The target is a bacterial SnoaL-like domain-containing protein.

Target sequence: MRPLIDRYIDAYNRIDVDAMLLTLHPAIVFENHAGGQRTLRTEGLLDFDRLARSTQPLFSARRQVITAYREQGDTAWAEIQFDGIFAIDLPNGIRAGQRIAMPGRSEYRVFDGLLVYIADHSA

Starting nanobody, numbered sequentially along the chain: QLQLVESGGGLVQAGGSMRLSCAASGSTFDLLAGWHRQAPGKQRELVAAILLKYIQYDDSVKGRFTISRDNTKNTVYLQMNSLKVEDTAVYYCARSILGKVTEAYWGQGTQVTVSS

In silico complex, binder last:
Amino acid sequence: MRPLIDRYIDAYNRIDVDAMLLTLHPAIVFENHAGGQRTLRTEGLLDFDRLARSTQPLFSARRQVITAYREQGDTAWAEIQFDGIFAIDLPNGIRAGQRIAMPGRSEYRVFDGLLVYIADHSA
Amino acid sequence: QLQLVESGGGLVQAGGSMRLSCAASGSTFDLLAGWHRQAPGKQRELVAAILLKYIQYDDSVKGRFTISRDNTKNTVYLQMNSLKVEDTAVYYCARSILGKVTEAYWGQGTQVTVSS
């Protein structure tokens, strides 16, 4: 399952939504968690696609790097280092060109050779 | 058209707690949601924001305030604990719609008054 996750992350890092979608099961559930709470959830390819395309303009560069990895059965857990450069000014005070770097964790599940669940966690 | 309904404000003693709510009417998939406040004679300032998996707090409220959202109710919350007189302000919900993250819709504001 690591090669599938690597393809997803590589597409993510290239900001290539079409390539990301090719790794996903039609029943994909995607979640963001921050501070111990779920801040976002999508169900199915259409909602994932809509979210992914709406986030494309936020970054001029983004990168996830797996720093630790474990899998058991159909589930994998990865420690992630995230680095990004924002492309635009935002109402919360973020400025174009501003950098962000943070550790995180991701959980993946696979069904029929495709990612059916992705949860990204940050502090 | 996006409309925001804020609730939960009022009078509270210092050291107390209060929870603000911001429900969005209509179906929306906003990427940036947050709370700002404006005290009399001061400029409006950011209190807390959620952008995707990132949460941001003003230093003056870290550890005391918690922003959260419930996507099934399309609602954003601000839990305020250990309130101080300095937290007295009108609190505004701000949310950005999908595809126009640089533009924010603002609520009407809700007064929070912290008495000593």

Every structure and outcome here was computed, and none has been confirmed by experiment.

## Variant 1: Gln56

The predicted effect of Gln56→Tyr on affinity was strongly detrimental. In the starting design, this CDR2 glutamine hydrogen-bonded to target Asn92. With tyrosine, the nanobody could not be placed reliably, perhaps because a bulky ring cannot reproduce the amide's bond in the same space. The starting design remained the incumbent, the best so far.

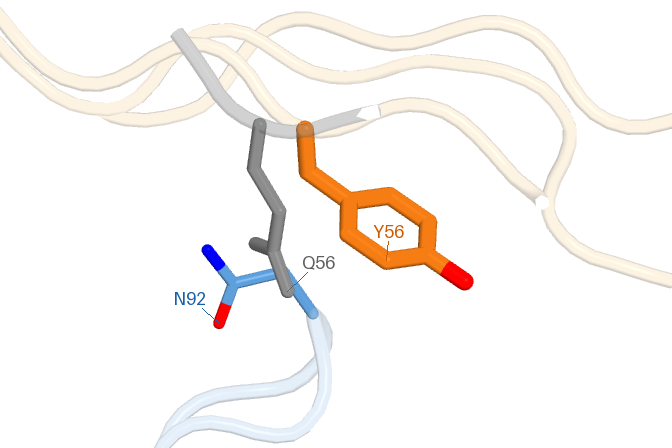
Gln56→Tyr, with the old side chain in gray, the new one in orange and target Asn92 in blue. Only one of the repeated predictions is pictured each time, with dashes for its possible hydrogen bonds; the description keeps to bonds found in a majority of the models.

## Variant 2: Ile97

Ile97→Leu, in CDR3, appeared to boost predicted binding and was carried forward. Neither isomer made a lasting contact with the target, so the contacts do not explain the gain.

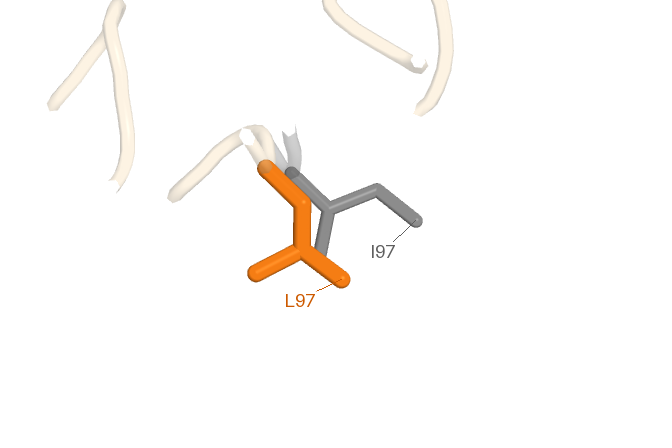
Ile97→Leu, with no target residue near enough to draw.

## Variant 3: Tyr54

Computed binding was essentially unaltered by Tyr54→Met, and the incumbent stayed. The CDR2 tyrosine lay against target Phe59, Phe82, Ile100 and Met102, whereas methionine kept Ile100 and reached Ile94. Binder Lys53 took up Phe82 and Met102 in place of its packing against target Asn32, and binder Leu52 gained a backbone hydrogen bond to Asn32. This hydrophobic patch seemed to accept a flexible nonpolar chain, with the neighbours compensating.

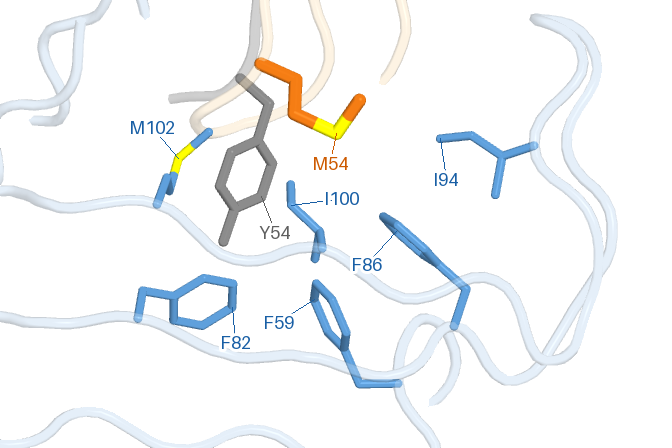
Tyr54→Met among target Phe59, Phe82, Phe86, Ile94, Ile100 and Met102.

## Variant 4: Leu32

Built from the incumbent, the Leu32→Ser variant was predicted to be much the weaker binder. The CDR1 leucine had rested on Pro91 and Asn92 in a target loop, and serine gave no dependable binding mode. A small hydroxyl side chain probably cannot replace leucine's nonpolar cover over a proline ring.

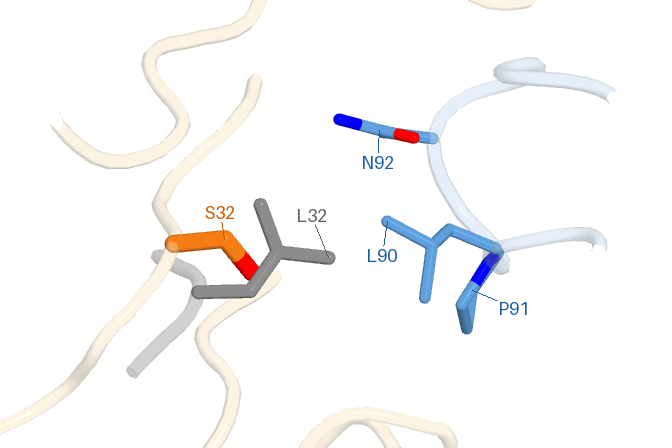
Leu32→Ser beside target Leu90, Pro91 and Asn92.

## Variant 5: Leu51 and Leu52

The variant pairing Leu51→Trp with Leu52→Gly showed greatly reduced predicted binding. In the incumbent's CDR2, Leu51 grazed target Leu58, Phe86, Leu90 and Ile94, while Leu52 met target Thr55 and made a backbone hydrogen bond to Thr39. The new complex was too uncertain to read. Tryptophan may have crowded the site, or glycine loosened the loop, but their effects cannot be separated.

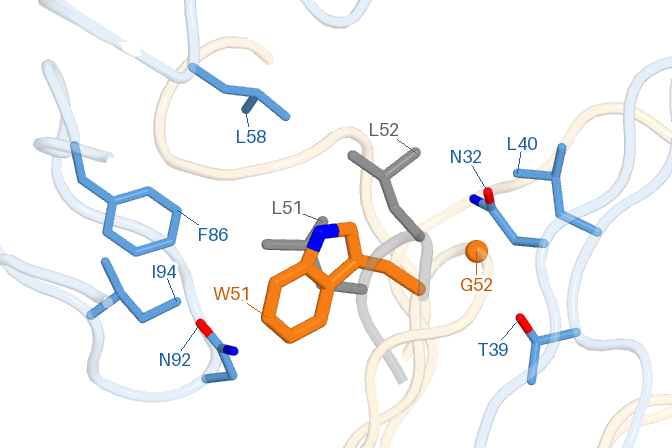
Leu51→Trp and Leu52→Gly laid onto the earlier pose, near target Thr39, Leu58, Phe86 and Ile94.

## Variant 6: Tyr54

Against the incumbent, the Tyr54→Phe variant won on predicted affinity and took its place. The ring kept the same target partners, Phe59, Phe82, Ile100 and Met102, and binder Lys53 gained a backbone hydrogen bond to target Asn32. Phenylalanine plausibly preserved the aromatic fit while avoiding the cost of burying a hydroxyl. Methionine had shed both ring and hydroxyl, which could explain why it only tied.

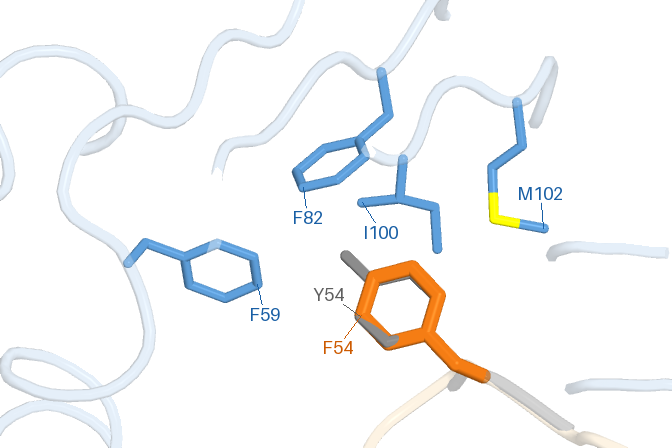
Tyr54→Phe among target Phe59, Phe82, Ile100 and Met102.

## Variant 7: Leu98

No appreciable effect on affinity was predicted for Leu98→Trp, so leucine stayed. This CDR3 residue lay along a target helix, touching Arg50 and Ser54 as leucine, and Arg50 and Leu51 as tryptophan. The larger side chain apparently just traded one contact for another.

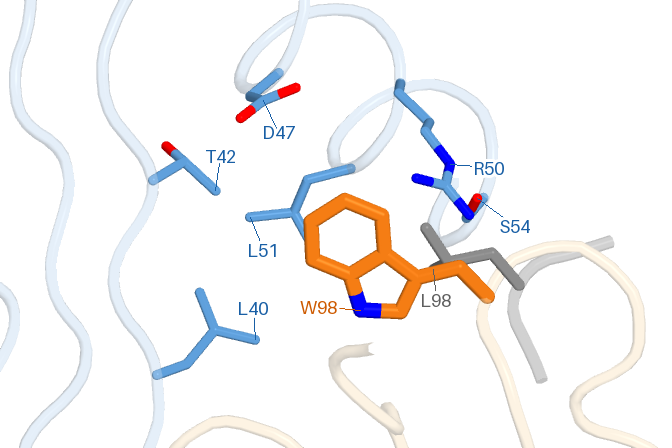
Leu98→Trp near target Asp47, Arg50, Leu51 and Ser54.

## Variant 8: Lys53

Lys53→Asp appeared to compromise modelled binding. Lysine had packed against target Asn32 and tied CDR2 to the target's strands through backbone hydrogen bonds with Asn32 and Ser122. With aspartate the nanobody docked differently, leaving that residue skimming target Arg50 and Ser54. Repulsion from target Asp120, the lysine's salt-bridge partner in the starting design, is a likely cause.

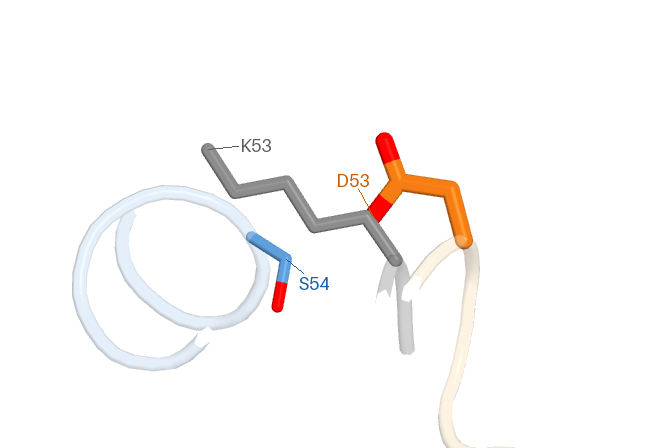
Lys53→Asp near target Ser54, with the old binder laid onto the new pose.

## Variant 9: Gln56

For Gln56→Asp, the computation gave far weaker binding. The hydrogen bond to target Asn92 disappeared, and the nanobody adopted another pose, with the aspartate near the similarly charged target Asp47. Taken with the tyrosine result, this suggests that glutamine's reach and neutral amide suit the position.

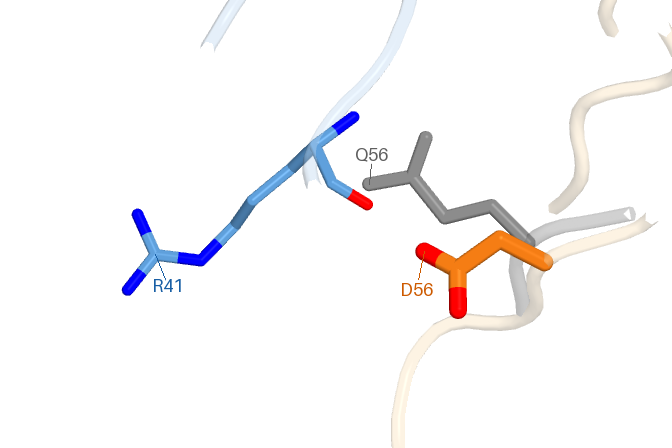
Gln56→Asp near target Arg41, with the old binder superposed on the new pose.

## Variant 10: Ile50 and Ser96

Adding Ile50→Leu and Ser96→Asn to the incumbent produced a weaker predicted binder. Locally little changed: residue 50 in CDR2 still sat against target Thr39, and residue 96 in CDR3 still only brushed target Pro91. Elsewhere, binder Arg69 lost its packing with Thr39, as did binder Ala104 with Pro91. A small shift across the interface could account for this, and either swap might have caused it.

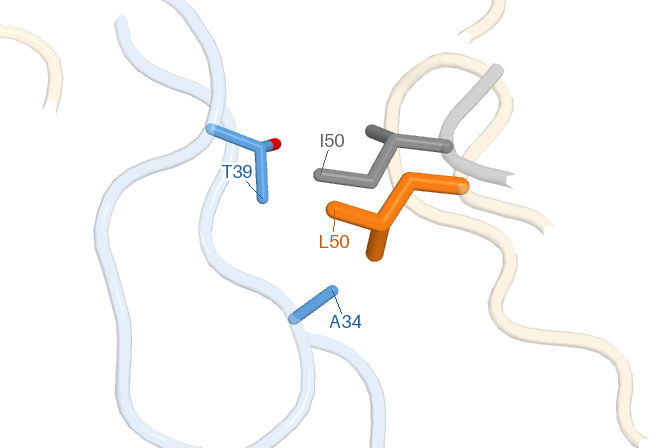
Ile50→Leu beside target Ala34 and Thr39.

## Variant 11: Lys53 and Gly99

The variant combining Lys53→Arg and Gly99→Asp showed improved computed binding, and both swaps were kept. Arginine retained the backbone hydrogen bonds to target Asn32 and Ser122, extended its packing to Asp120 and Ser122, and formed a salt bridge with Asp120 that the incumbent lacked. Its long reach and broad guanidinium group are well suited to a carboxylate.

In CDR3, Gly99 had lightly touched target Ser54, and aspartate also came just within reach of the oppositely charged target Arg50. Binder Leu31 lost its contact with Ser54, and binder Arg69 its hydrogen bond to the backbone of target Thr39. Better charge pairing may have outweighed those losses, though neither swap can be credited alone.

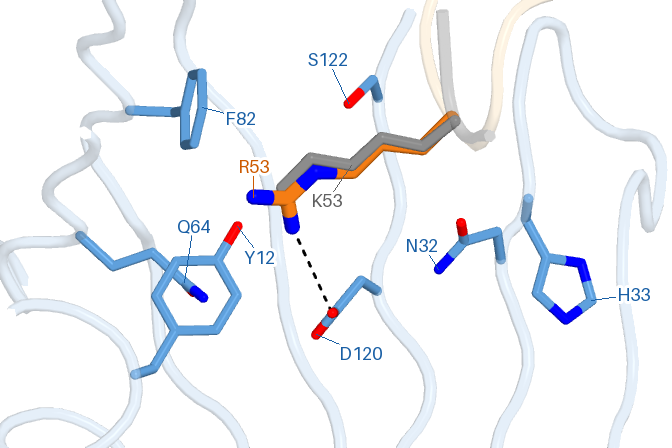
Lys53→Arg with target Asn32, Phe82, Asp120 and Ser122 among its surroundings.

## Variant 12: Ile55 and Val101

The variant with Ile55→Val and Val101→Gly lost to the incumbent on predicted affinity. Valine at 55 preserved the CDR2 contact with target Ala34, but glycine at 101 gave up CDR3's hold on target Leu58 and Leu90. Binder Phe29 moved from target Leu40 to Arg50, binder Thr102 picked up target Ile88, and binder Arg69 lost its backbone hydrogen bond to target Gln37. The missing hydrophobic packing is a plausible cause, although the glycine was never tested alone.

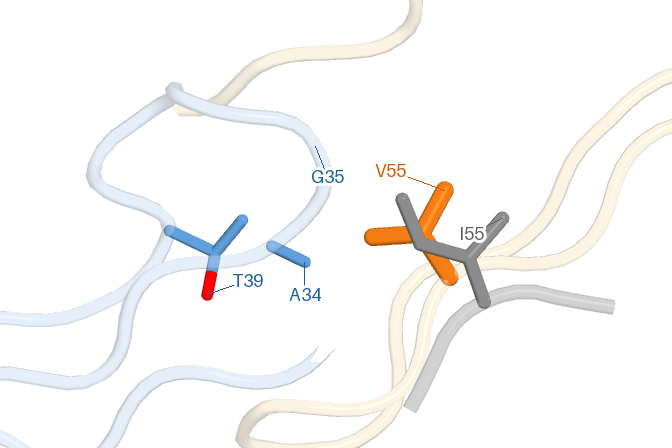
Ile55→Val beside target Ala34, Gly35 and Thr39.

## Variant 13: Arg53 and Val101

Together, Arg53→Gly and Val101→Tyr were severely detrimental to predicted affinity. Glycine kept only the backbone hydrogen bond to target Ser122, losing the bond to Asn32, the Asp120 salt bridge and all of arginine's packing. Tyrosine held valine's target partners, Leu58 and Leu90, and added Ile88. Several other contacts rearranged, with binder framework residues Leu46 and Arg69 losing their packing. The losses point toward position 53, without isolating it.

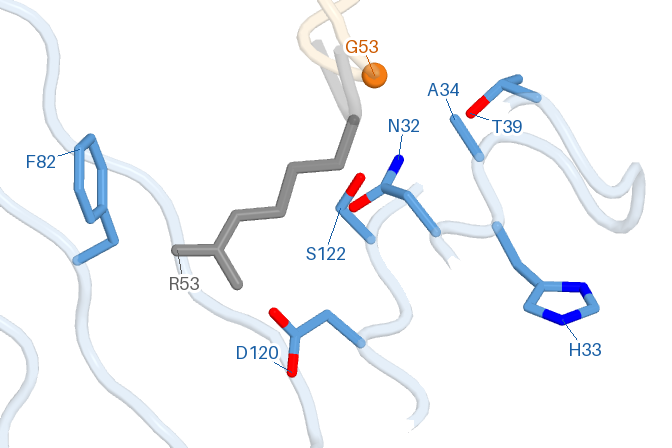
Arg53→Gly near target Asn32, Phe82, Asp120 and Ser122.

## Variant 14: Ile55 and Val101

Ile55→Thr with Val101→Tyr appeared neutral for predicted binding, and neither was kept. Threonine only grazed target Ala34, where isoleucine had packed. Tyrosine kept target Leu90, exchanged Leu58 for Ile88 and hydrogen-bonded to the backbone of Ser54, while binder Leu52 and Phe54 each lost a packing contact. Gains and losses may have cancelled. That tyrosine could be accommodated here strengthens the suspicion that losing Arg53 drove the previous result.

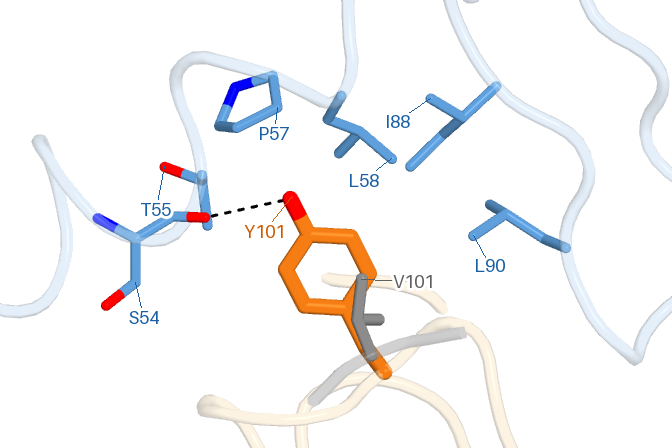
Val101→Tyr among target Ser54, Leu58, Ile88 and Leu90.

## Variant 15: Ile50

Computed binding was far weaker with Ile50→Lys. Isoleucine had lain against Thr39 on a target strand, and with lysine no trustworthy arrangement of the complex emerged. Burying a charge at a site of nonpolar packing was probably too costly.

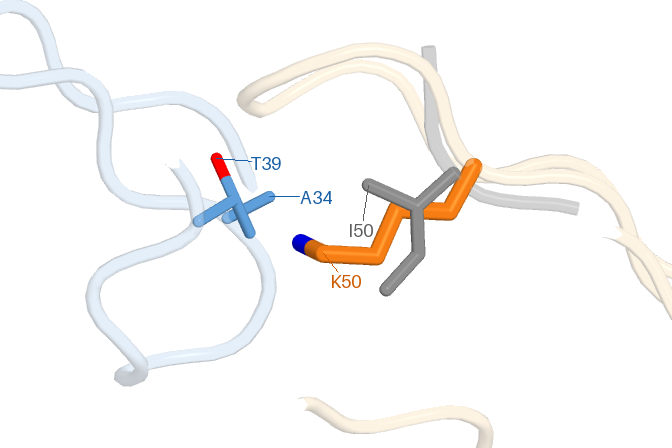
Ile50→Lys laid onto the earlier pose, beside target Ala34 and Thr39.

## Variant 16: Ala104

Made from the incumbent, the Ala104→Gly variant was expected to be the weaker binder. The CDR3 alanine rested on target Pro91, which glycine scarcely reached. Binder Phe29 and Leu46 also lost contact with target Thr42 and Asn92, respectively. Even a methyl group seemed to matter here, through its packing or by restraining the backbone.

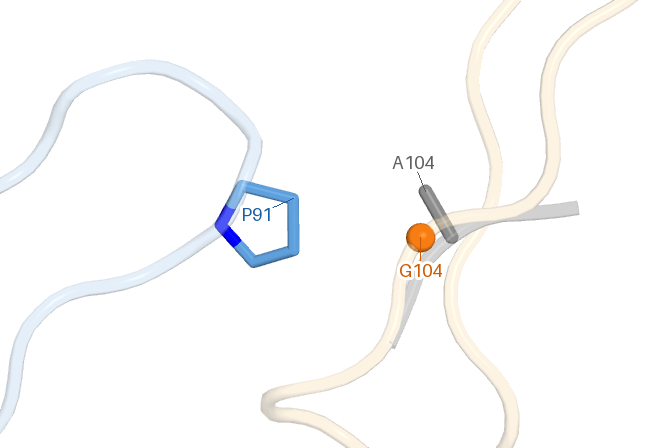
Ala104→Gly beside target Pro91.

## Variant 17: Leu31

The Leu31→Ile variant beat the incumbent on predicted affinity and was carried forward. The CDR1 leucine had packed against target Thr55, whereas isoleucine made only glancing contacts with target Leu40, Leu51, Thr55 and Leu58. Binder Phe54 also lost target Phe59, so the contacts offer no clear reason for the improvement.

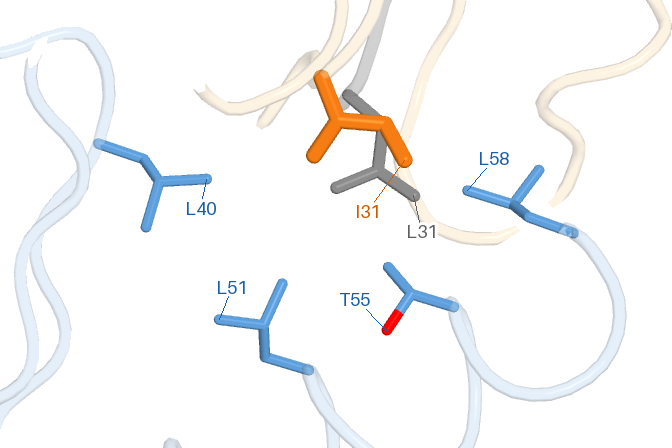
Leu31→Ile among target Leu40, Leu51, Thr55 and Leu58.

## Variant 18: Leu32

The modelled effect of Leu32→Val on affinity was strongly detrimental. Leucine spanned target Pro91 and Asn92, but valine reached only Asn92, and a new contact between binder Leu51 and target Leu90 did not compensate. As with serine, the side chain was probably too short to cover the proline, even though it was now nonpolar.

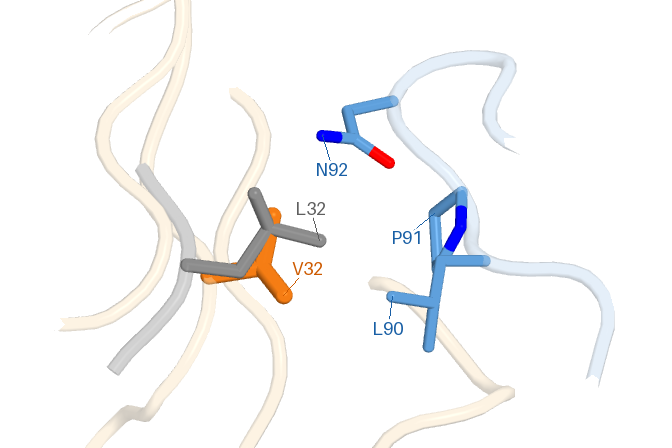
Leu32→Val beside target Leu90, Pro91 and Asn92.

## The final design

The best design overall was variant 17, predicted to bind far better than the start. It carried Leu31→Ile, Lys53→Arg, Tyr54→Phe, Ile97→Leu and Gly99→Asp, and its interface was modelled with confidence.

Final sequence: QLQLVESGGGLVQAGGSMRLSCAASGSTFDILAGWHRQAPGKQRELVAAILLRFIQYDDSVKGRFTISRDNTKNTVYLQMNSLKVEDTAVYYCARSLLDKVTEAYWGQGTQVTVSS

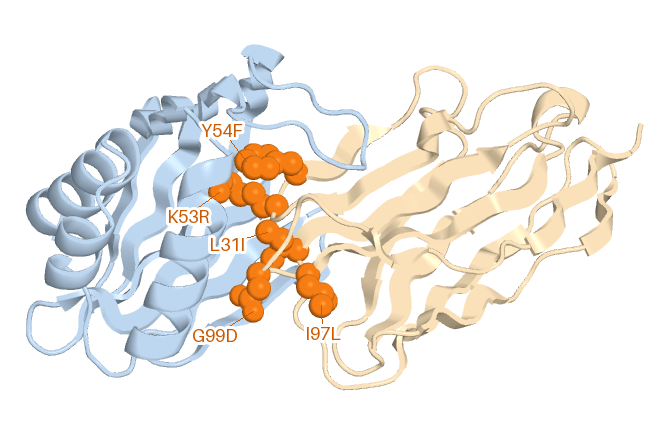
The whole final complex, with the target pale blue, the binder pale orange and side chains that differ from the start as orange spheres.

## What this target wants

The predictions favor a binder that sets CDR2 against the target's strands, with backbone hydrogen bonds from Leu52 to target Thr39 and from residue 53 to target Asn32 and Ser122. They favor a long, positive side chain at 53 facing target Asp120, and phenylalanine at 54 against target Phe82, Ile100 and Met102. Isoleucine is the safest choice at 50, beside target Thr39.

At the target's Pro91 and Asn92, the preferred binder residues are leucine at 32, glutamine at 56 and alanine at 104. CDR3 seems more forgiving of added bulk, accepting leucine or tryptophan at 98 and valine or, in one pairing, tyrosine at 101. Binder Asp99 formed a salt bridge with target Arg50 in the final model, though its own contribution was never isolated. Ile31 and Leu97 are favored in the binder for reasons the contacts do not reveal.

The predictions argue against shortening binder Leu32, replacing Gln56 with tyrosine or aspartate, and putting lysine at 50 or aspartate at 53. They also discourage trimming contact residues to glycine, since every variant that did so, alone or with another swap, had weaker computed binding.